User: A lone phenylalanine sits one residue from the end of my target, a SHOCT domain-containing protein from Coelosphaeriaceae. The binder is a nanobody, and both chains are numbered sequentially.

Target: MKVERPNAPELTPEEQKELERLKGIIESAIADGVISNSEYDNIRNTALEKNPSPELLYQELELYRQLVTEKVRKGVLIAENFE

Starting nanobody: DVQLVESGGGLVQAGGSLRLSCAASGFTLSDYLMYWGRQAPGKGREWVSGIFAEDGRAAYASSVKGRFTISRDNAKNTLYLQMNNLKPEDTALYYCVKNKYRAGEEPSDDGNYYYWGQGTQVTVSS

Computed backbone of the complex, before any changes:
């Protein structure tokens, strides 16, 4: 469920590009239906590597939740760690 | 009632083969993402292989890829794991694992996502 944040700041064009870059990395990692521990680590490191603003970080975390966490819950993506 | 009954485990020498079976009842096996998991002595549970509901595509942990083959027989409602070229590090209790929900179904709670069978022991001696 998406949380409504009516006063959230807009991302800059550079931040929007970083979000799309992370999205591509996540989509590539889940393409075979499995997300490994090393792919998780790569995604986390990529999300943090350019010291994102609080708003960019929030949107990166939401992207991960929608593309990965929700799909694992729905049984359409395998997480290598059962926990 | 959902039941998962594993069989086919045993003692085998390194390099040998075993075929595990999981007889499923109470649900249609092909509607669910199904797994084999294992637990070695003193270690946590480890994902071994999975088979997706819709297309039957298989996925494998890197440690078993090329040696193990997951398959299913929908007419018998049975999941299989063919294990070849077994190694002592494959020694574990092997579990058939069912996703709680049908593939793509919205979860109705935040509880445990998995049903686990009782397991079948595989012991590989050198």
């Amino acid at each position: 469920m998406k949380v409504e944040r009516p006063n959230a700041p807009e991302l800059t064009p550079e931040e929007q590009k970083e979000l799309e870059r992370l999205k591509g990395i996540i989509e590539s990692a889940i393409a075979d239906g499995v997300i490994s521990n090393s792919e998780y680590d790569n995604i986390r490191n990529t999300a943090l590597e350019k010291n994102p603003s609080p708003e960019l970080l929030y949107q990166e975390l939401e992207l991960y939740r929608q593309l990965v966490t929700e799909k694992v819950r729905k049984g359409v993506l395998i997480a290598e760690n059962f926990e | 009632d959902v039941q998962l009954v594993e069989s086919g485990g045993g003692l085998v020498q390194a390099g040998g083969s075993l075929r595990l079976s999981c007889a499923a009842s109470g649900f249609t096996l092909s509607d669910y993402l199904m797994y084999w998991g294992r637990q070695a002595p003193g270690k946590g549970r480890e994902w071994v292989s999975g088979i997706f509901a819709e297309d039957g595509r298989a996925a494998y942990a890197s440690s078993v890829k090329g040696r193990f083959t997951i398959s299913r027989d929908n007419a018998k409602n049975t999941l299989y794991l063919q294990m070849n070229n077994l190694k002592p590090e494959d020694t574990a209790l092997y579990y058939c694992v069912k996703n709680k929900y049908r593939a793509g179904e919205e979860p109705s709670d935040d509880g445990n996502y998995y049903y686990w069978g009782q397991g079948t022991q595989v012991t590989v001696s050198s």

Advisor: All structures and binding effects here are computed, not measured. The starting nanobody has no reliably predicted position on the target, so its contacts are unknown.

User: Take Asn99Glu, in the binder's CDR3. Is it predicted to bind less well than the running best, the starting sequence?

Advisor: Yes, weaker binding is predicted. The design has no dependable pose either, so contacts cannot explain the drop.

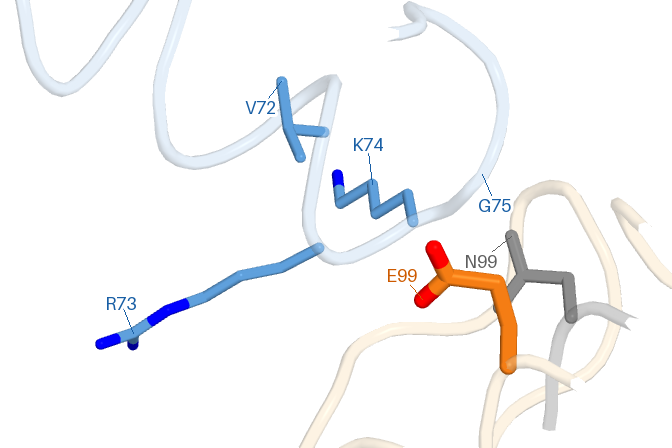
Asn99Glu near target Val72 to Gly75, with the old side chain gray, the new one orange and target residues blue. Here and below, any dashes link polar atoms that lie close in one sampled model; the text goes by what most predictions agree on, which may be fewer bonds.

User: Leu33 in CDR1 has no known partners. Is Leu33Ile expected to make a better binder?

Advisor: No, a worse one is predicted. Isoleucine is similarly hydrophobic but branches nearer the backbone, so shape may matter, though the pose stays uncertain.

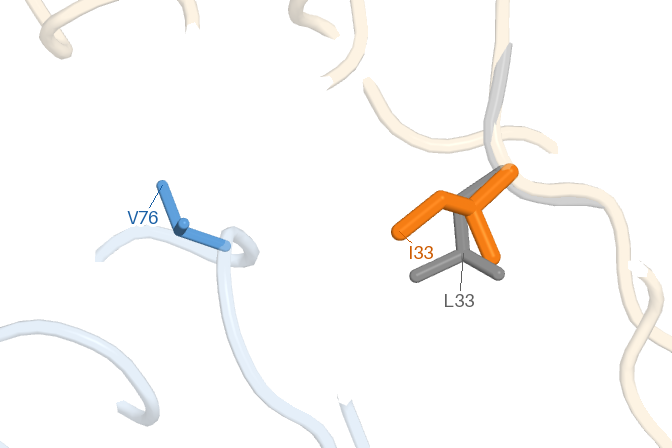
Leu33Ile near target Val76, with the old binder overlaid on the new pose.

User: Estimate whether Tyr114Trp, at another CDR3 position without established contacts, improves, impairs or maintains binding.

Advisor: It likely impairs it. The ring grows and the hydroxyl goes, but no trustworthy pose shows which matters.

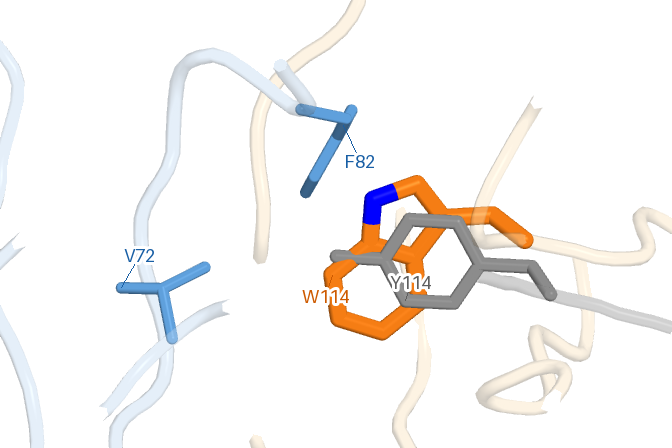
Tyr114Trp with target Val72 and Phe82.

User: In which direction does Asn99Trp push binding?

Advisor: Nowhere; predicted binding stays about level. The much larger side chain leaves the nanobody's placement unresolved.

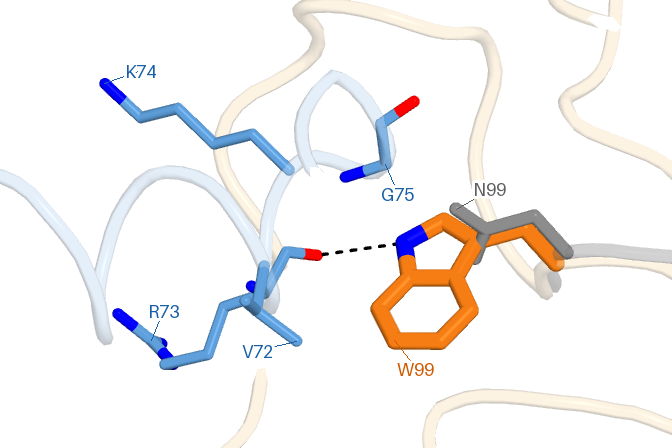
Asn99Trp with target Val72, Arg73, Lys74 and Gly75.

User: Gly50 in CDR2 also lacks known contacts. Which is predicted to bind more tightly, the Gly50Asp design or the running best?

Advisor: The running best, as modelled. A charged side chain may be hard to fit where there was none, but that is a guess without a firm pose.

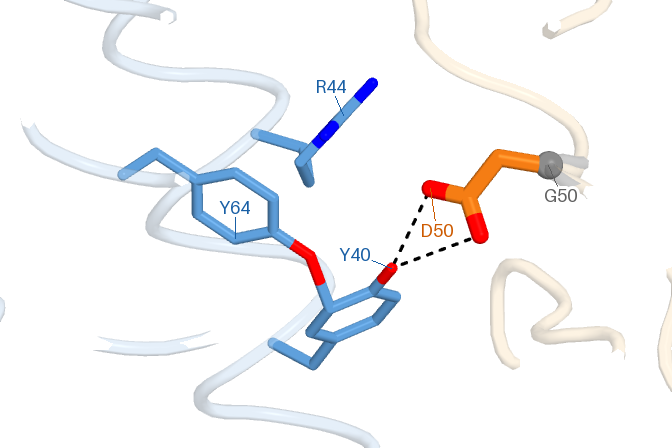
Gly50Asp with target Tyr40, Arg44 and Tyr64, the old binder overlaid on the new pose.

User: Is the Asn99Thr design expected to bind less well?

Advisor: No, comparable binding is expected. One small, neutral, polar residue replaces another, and the pose remains unsettled.

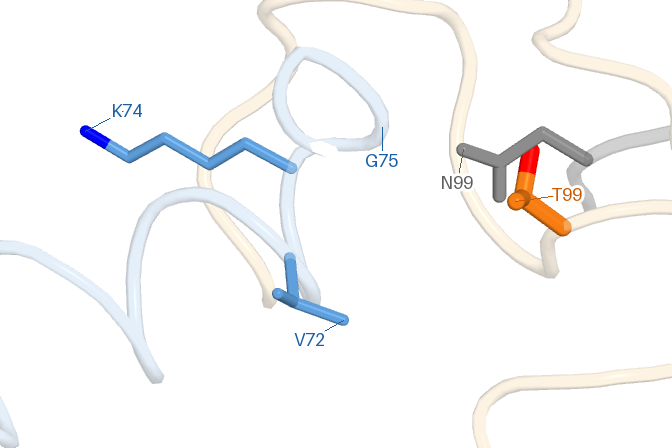
Asn99Thr with target Val72, Lys74 and Gly75.

User: Is Phe52Trp, in CDR2 and again without known partners, predicted to make a better binder?

Advisor: No, the prediction is a worse one. The larger ring may be too bulky, although no reliable pose confirms a clash.

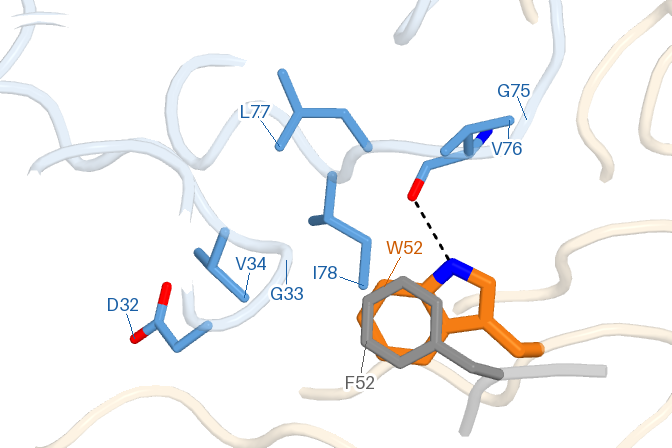
Phe52Trp with target Asp32 to Val34 and Gly75 to Ile78.

User: What is your estimate for Asn99Asp?

Advisor: It likely impairs binding, and the pose is still uncertain. Both acidic replacements here fare worse while both neutral ones hold level, which suggests that negative charge is unwelcome at this position.

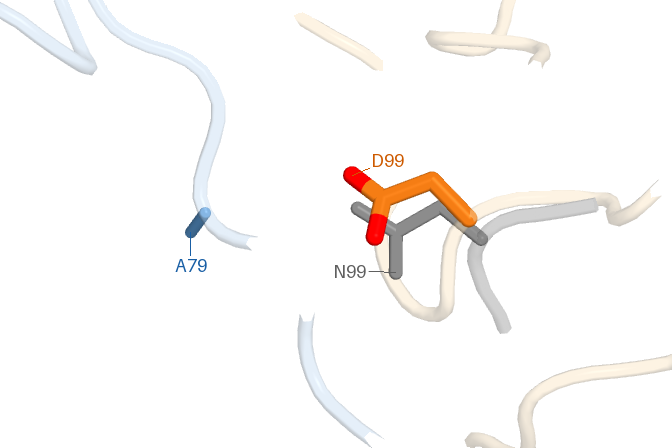
Asn99Asp near target Ala79, with the old binder overlaid on the new pose.

User: Tyr35 in CDR1 has no established contacts. Which way does Tyr35His push binding?

Advisor: Upward, by a large predicted margin. The nanobody now takes a credible pose, with His35 against target Ile78 and Phe82. The smaller ring plausibly lets these hydrophobic side chains settle onto the binder where tyrosine crowds them. This design becomes the running best, and His35 is carried forward.

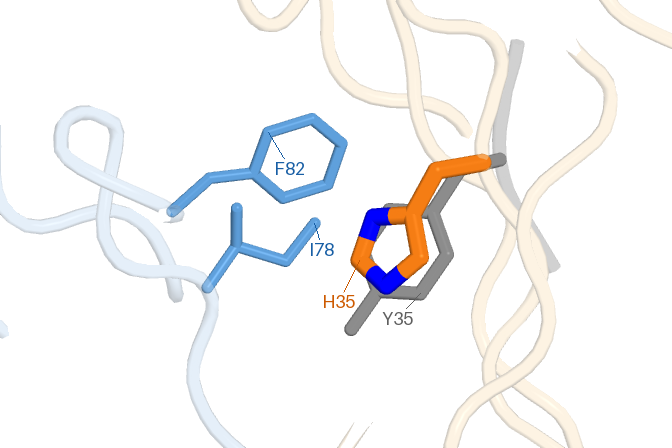
Tyr35His with target Ile78 and Phe82.

User: Ala103 in CDR3 grazes target Lys74 and Gly75. Which is expected to bind more tightly, Ala103Ser or the running best?

Advisor: Neither; they look equivalent in the predictions. Serine brushes the same residues plus Val76, and its hydroxyl apparently finds nothing useful to do.

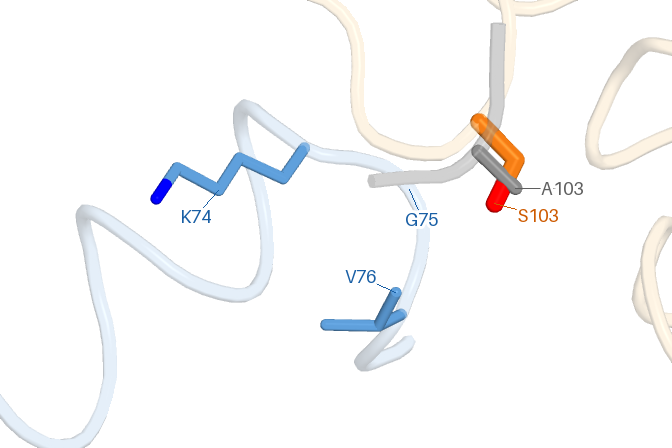
Ala103Ser with target Lys74, Gly75 and Val76.

User: Glu105 in CDR3 only skims target Lys74. Is weaker binding predicted for Glu105Ala?

Advisor: No, similar binding is predicted. Alanine keeps that faint contact, so the acid probably contributes little.

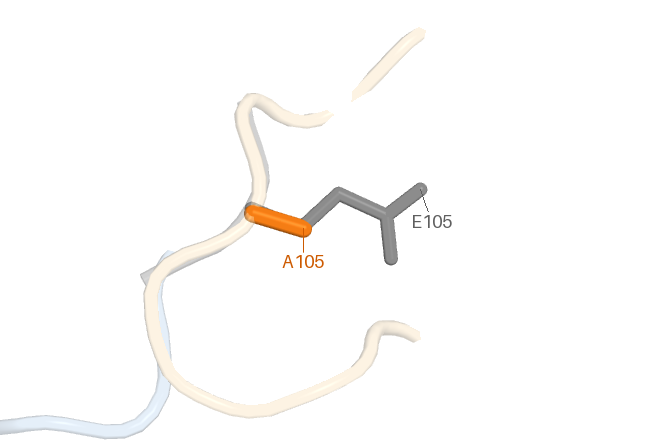
Glu105Ala, with no target residue near enough to draw.

User: Asp110 in CDR3 forms a salt bridge with target Arg73. Is Asp110Thr expected to make a better binder?

Advisor: No, it is predicted to be no different. Threonine loses the bridge and hardly reaches the arginine. Water competes for exposed charges, which may explain why this pair is dispensable.

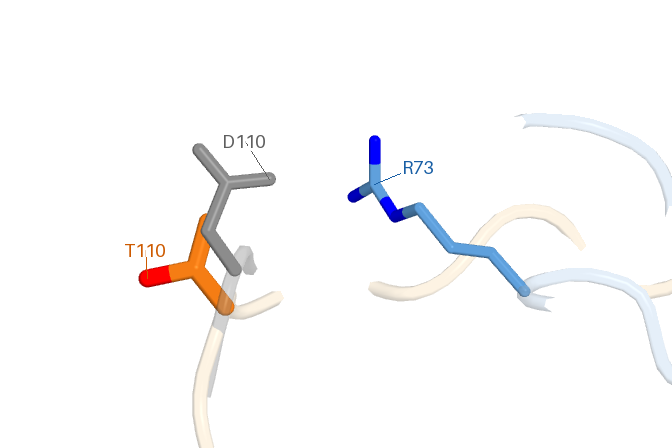
Asp110Thr with target Arg73.

User: Estimate the effect of Ala103Ile, replacing the alanine that grazes target Lys74 and Gly75.

Advisor: It likely maintains binding. Isoleucine rests against target Val76, yet the added hydrophobic contact brings no clear gain. With serine also tolerated, this looks like a permissive edge of the interface.

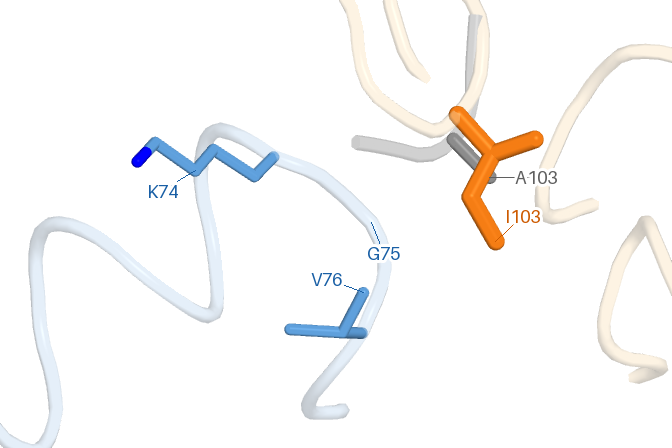
Ala103Ile with target Lys74, Gly75 and Val76.

User: In which direction does Glu105Phe move binding, given glutamate's slight contact with target Lys74?

Advisor: Computed binding stays put. The ring also just skims Lys74. Acidic, small and aromatic residues all fare alike, so this side chain probably faces mostly solvent.

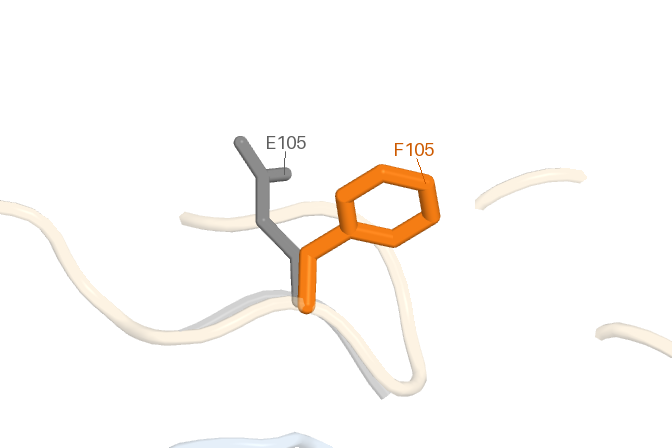
Glu105Phe, with no target residue close enough to show.

User: Glu106 in CDR3 makes a salt bridge with target Lys74. How does Glu106Asp compare with the running best?

Advisor: They are predicted to bind about equally. The shorter acid keeps the bridge, presumably because the flexible lysine can adjust.

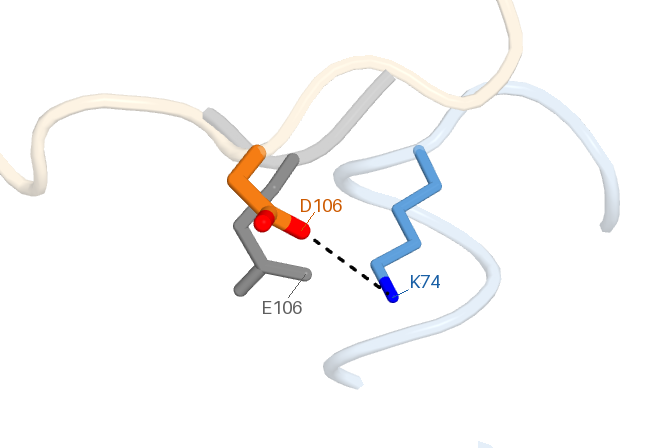
Glu106Asp with target Lys74.

User: In the running best, Leu33 lies against target Gly75 and Ile78. Is the Leu33Glu design expected to bind less well?

Advisor: Yes, far weaker binding is predicted, and the pose is no longer dependable. A carboxylate against this nonpolar patch would probably shed water without gaining a partner. Since isoleucine also fares worse, albeit in the starting sequence, the position seems to need leucine's shape as well as its hydrophobicity.

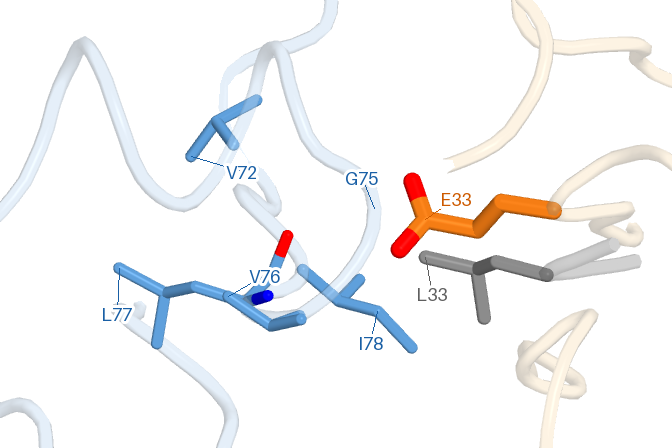
Leu33Glu with target Val72 and Gly75 to Ile78.

User: Val97, at the base of CDR3, contacts target Phe82. Is Val97Ile predicted to make a better binder?

Advisor: No, it is expected to perform much the same. Isoleucine still meets the ring, so either branched hydrophobic residue seems adequate.

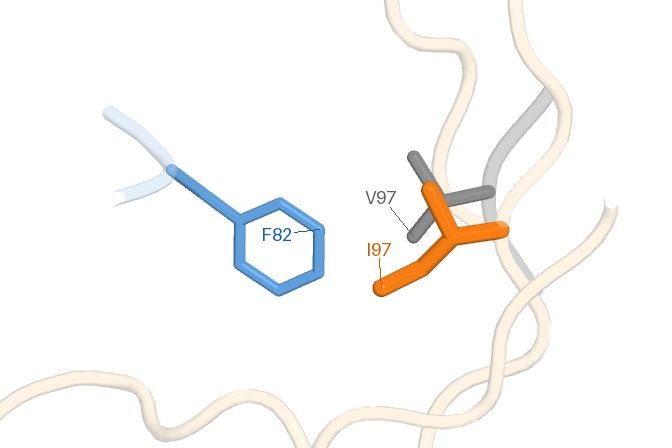
Val97Ile with target Phe82.

User: Phe52 now sits against target Gly33, Val76 and Ile78. Estimate whether Phe52Leu improves, impairs or maintains binding.

Advisor: It likely improves it. Leucine contacts target Val76, Leu77 and Ile78, and its neighbours rearrange. Binder Ala59 gains target Val34 and Ile78, while framework Trp47 trades target Val34 for Asn81. Binder His35 loses its contact with Ile78, and Tyr113 its packing against target Arg73.

A smaller hydrophobic residue may let this target loop seat better, which also fits the poorer result with tryptophan. Leu52 joins His35 in the new running best.

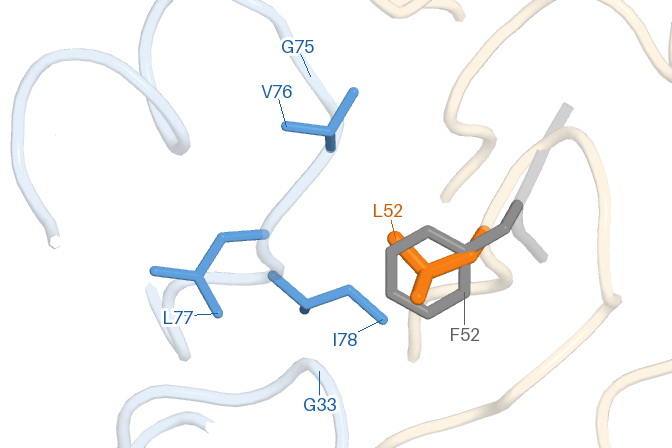
Phe52Leu with target Gly33 and Gly75 to Ile78.

User: Gly104 in CDR3 makes a backbone-to-backbone hydrogen bond with target Lys74. Which way does Gly104Asp push binding?

Advisor: Upward, according to the prediction, although aspartate has no lasting target contact itself. Binder Ala103 takes over the backbone bond to Lys74, Pro107 settles against that lysine, and Asn99 gains a hydrogen bond to the backbone of target Arg73. Binder Glu106 also no longer sits near the like charge of target Glu70.

The benefit is probably indirect: replacing a flexible glycine may favor a loop shape that fits better. Asp104 is kept in the running best.

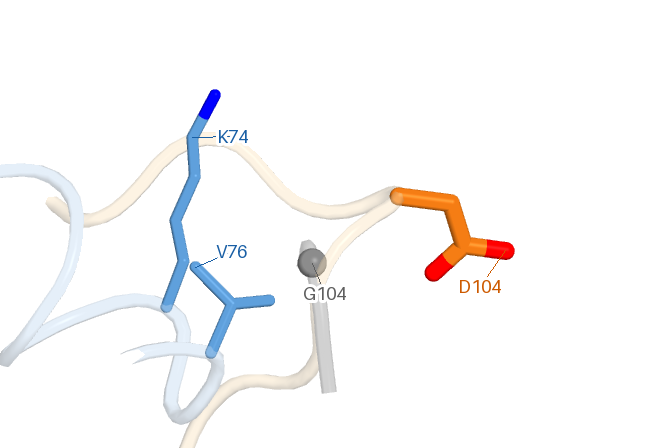
Gly104Asp with target Lys74 and Val76.

User: Which design is best overall?

Advisor: The one combining Tyr35His, Phe52Leu and Gly104Asp. It is predicted to bind far better than the start, though confidence in its interface is only moderate.

Final nanobody: DVQLVESGGGLVQAGGSLRLSCAASGFTLSDYLMHWGRQAPGKGREWVSGILAEDGRAAYASSVKGRFTISRDNAKNTLYLQMNNLKPEDTALYYCVKNKYRADEEPSDDGNYYYWGQGTQVTVSS

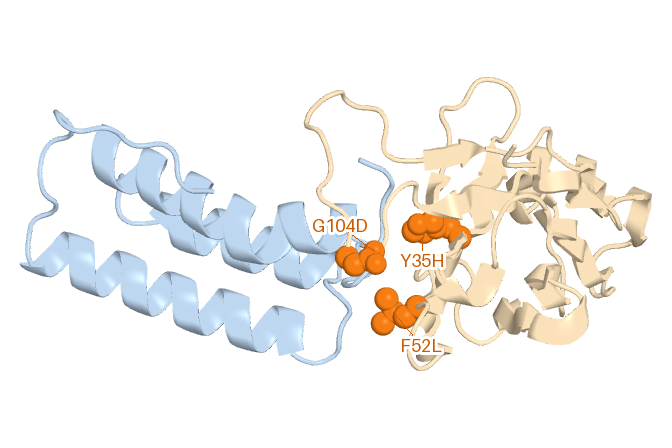
The final complex, with the target pale blue, the binder pale orange and side chains that differ from the start as orange spheres.

User: What does this target want from a binder?

Advisor: The predictions favor a well-fitted, largely hydrophobic surface for its C-terminal loop. Target Phe82 is surrounded by binder His35, Trp47, Val97, Tyr114 and Trp116, while target Ile78 meets Leu33, Trp47, Leu52 and Ala59. Moderate size seems important: histidine over tyrosine at binder position 35, leucine at 33 and 52, and valine or isoleucine at 97.

At the neighbouring helix end, the models favor polar partners. Binder Asn99 hydrogen-bonds to the backbone of target Val72 and Arg73. Binder Asp109 and Tyr113 engage Arg73, and an acid at 106 pairs with target Lys74. Aspartate at 104 appears to help by shaping CDR3, whereas positions 103, 105 and 110 tolerate the changes tried.

The predictions argue most strongly against an acid at binder position 33. With less certainty, because those designs lack reliable poses, they also disfavor isoleucine at 33, aspartate at 50, acids at 99, and tryptophan at 52 or 114.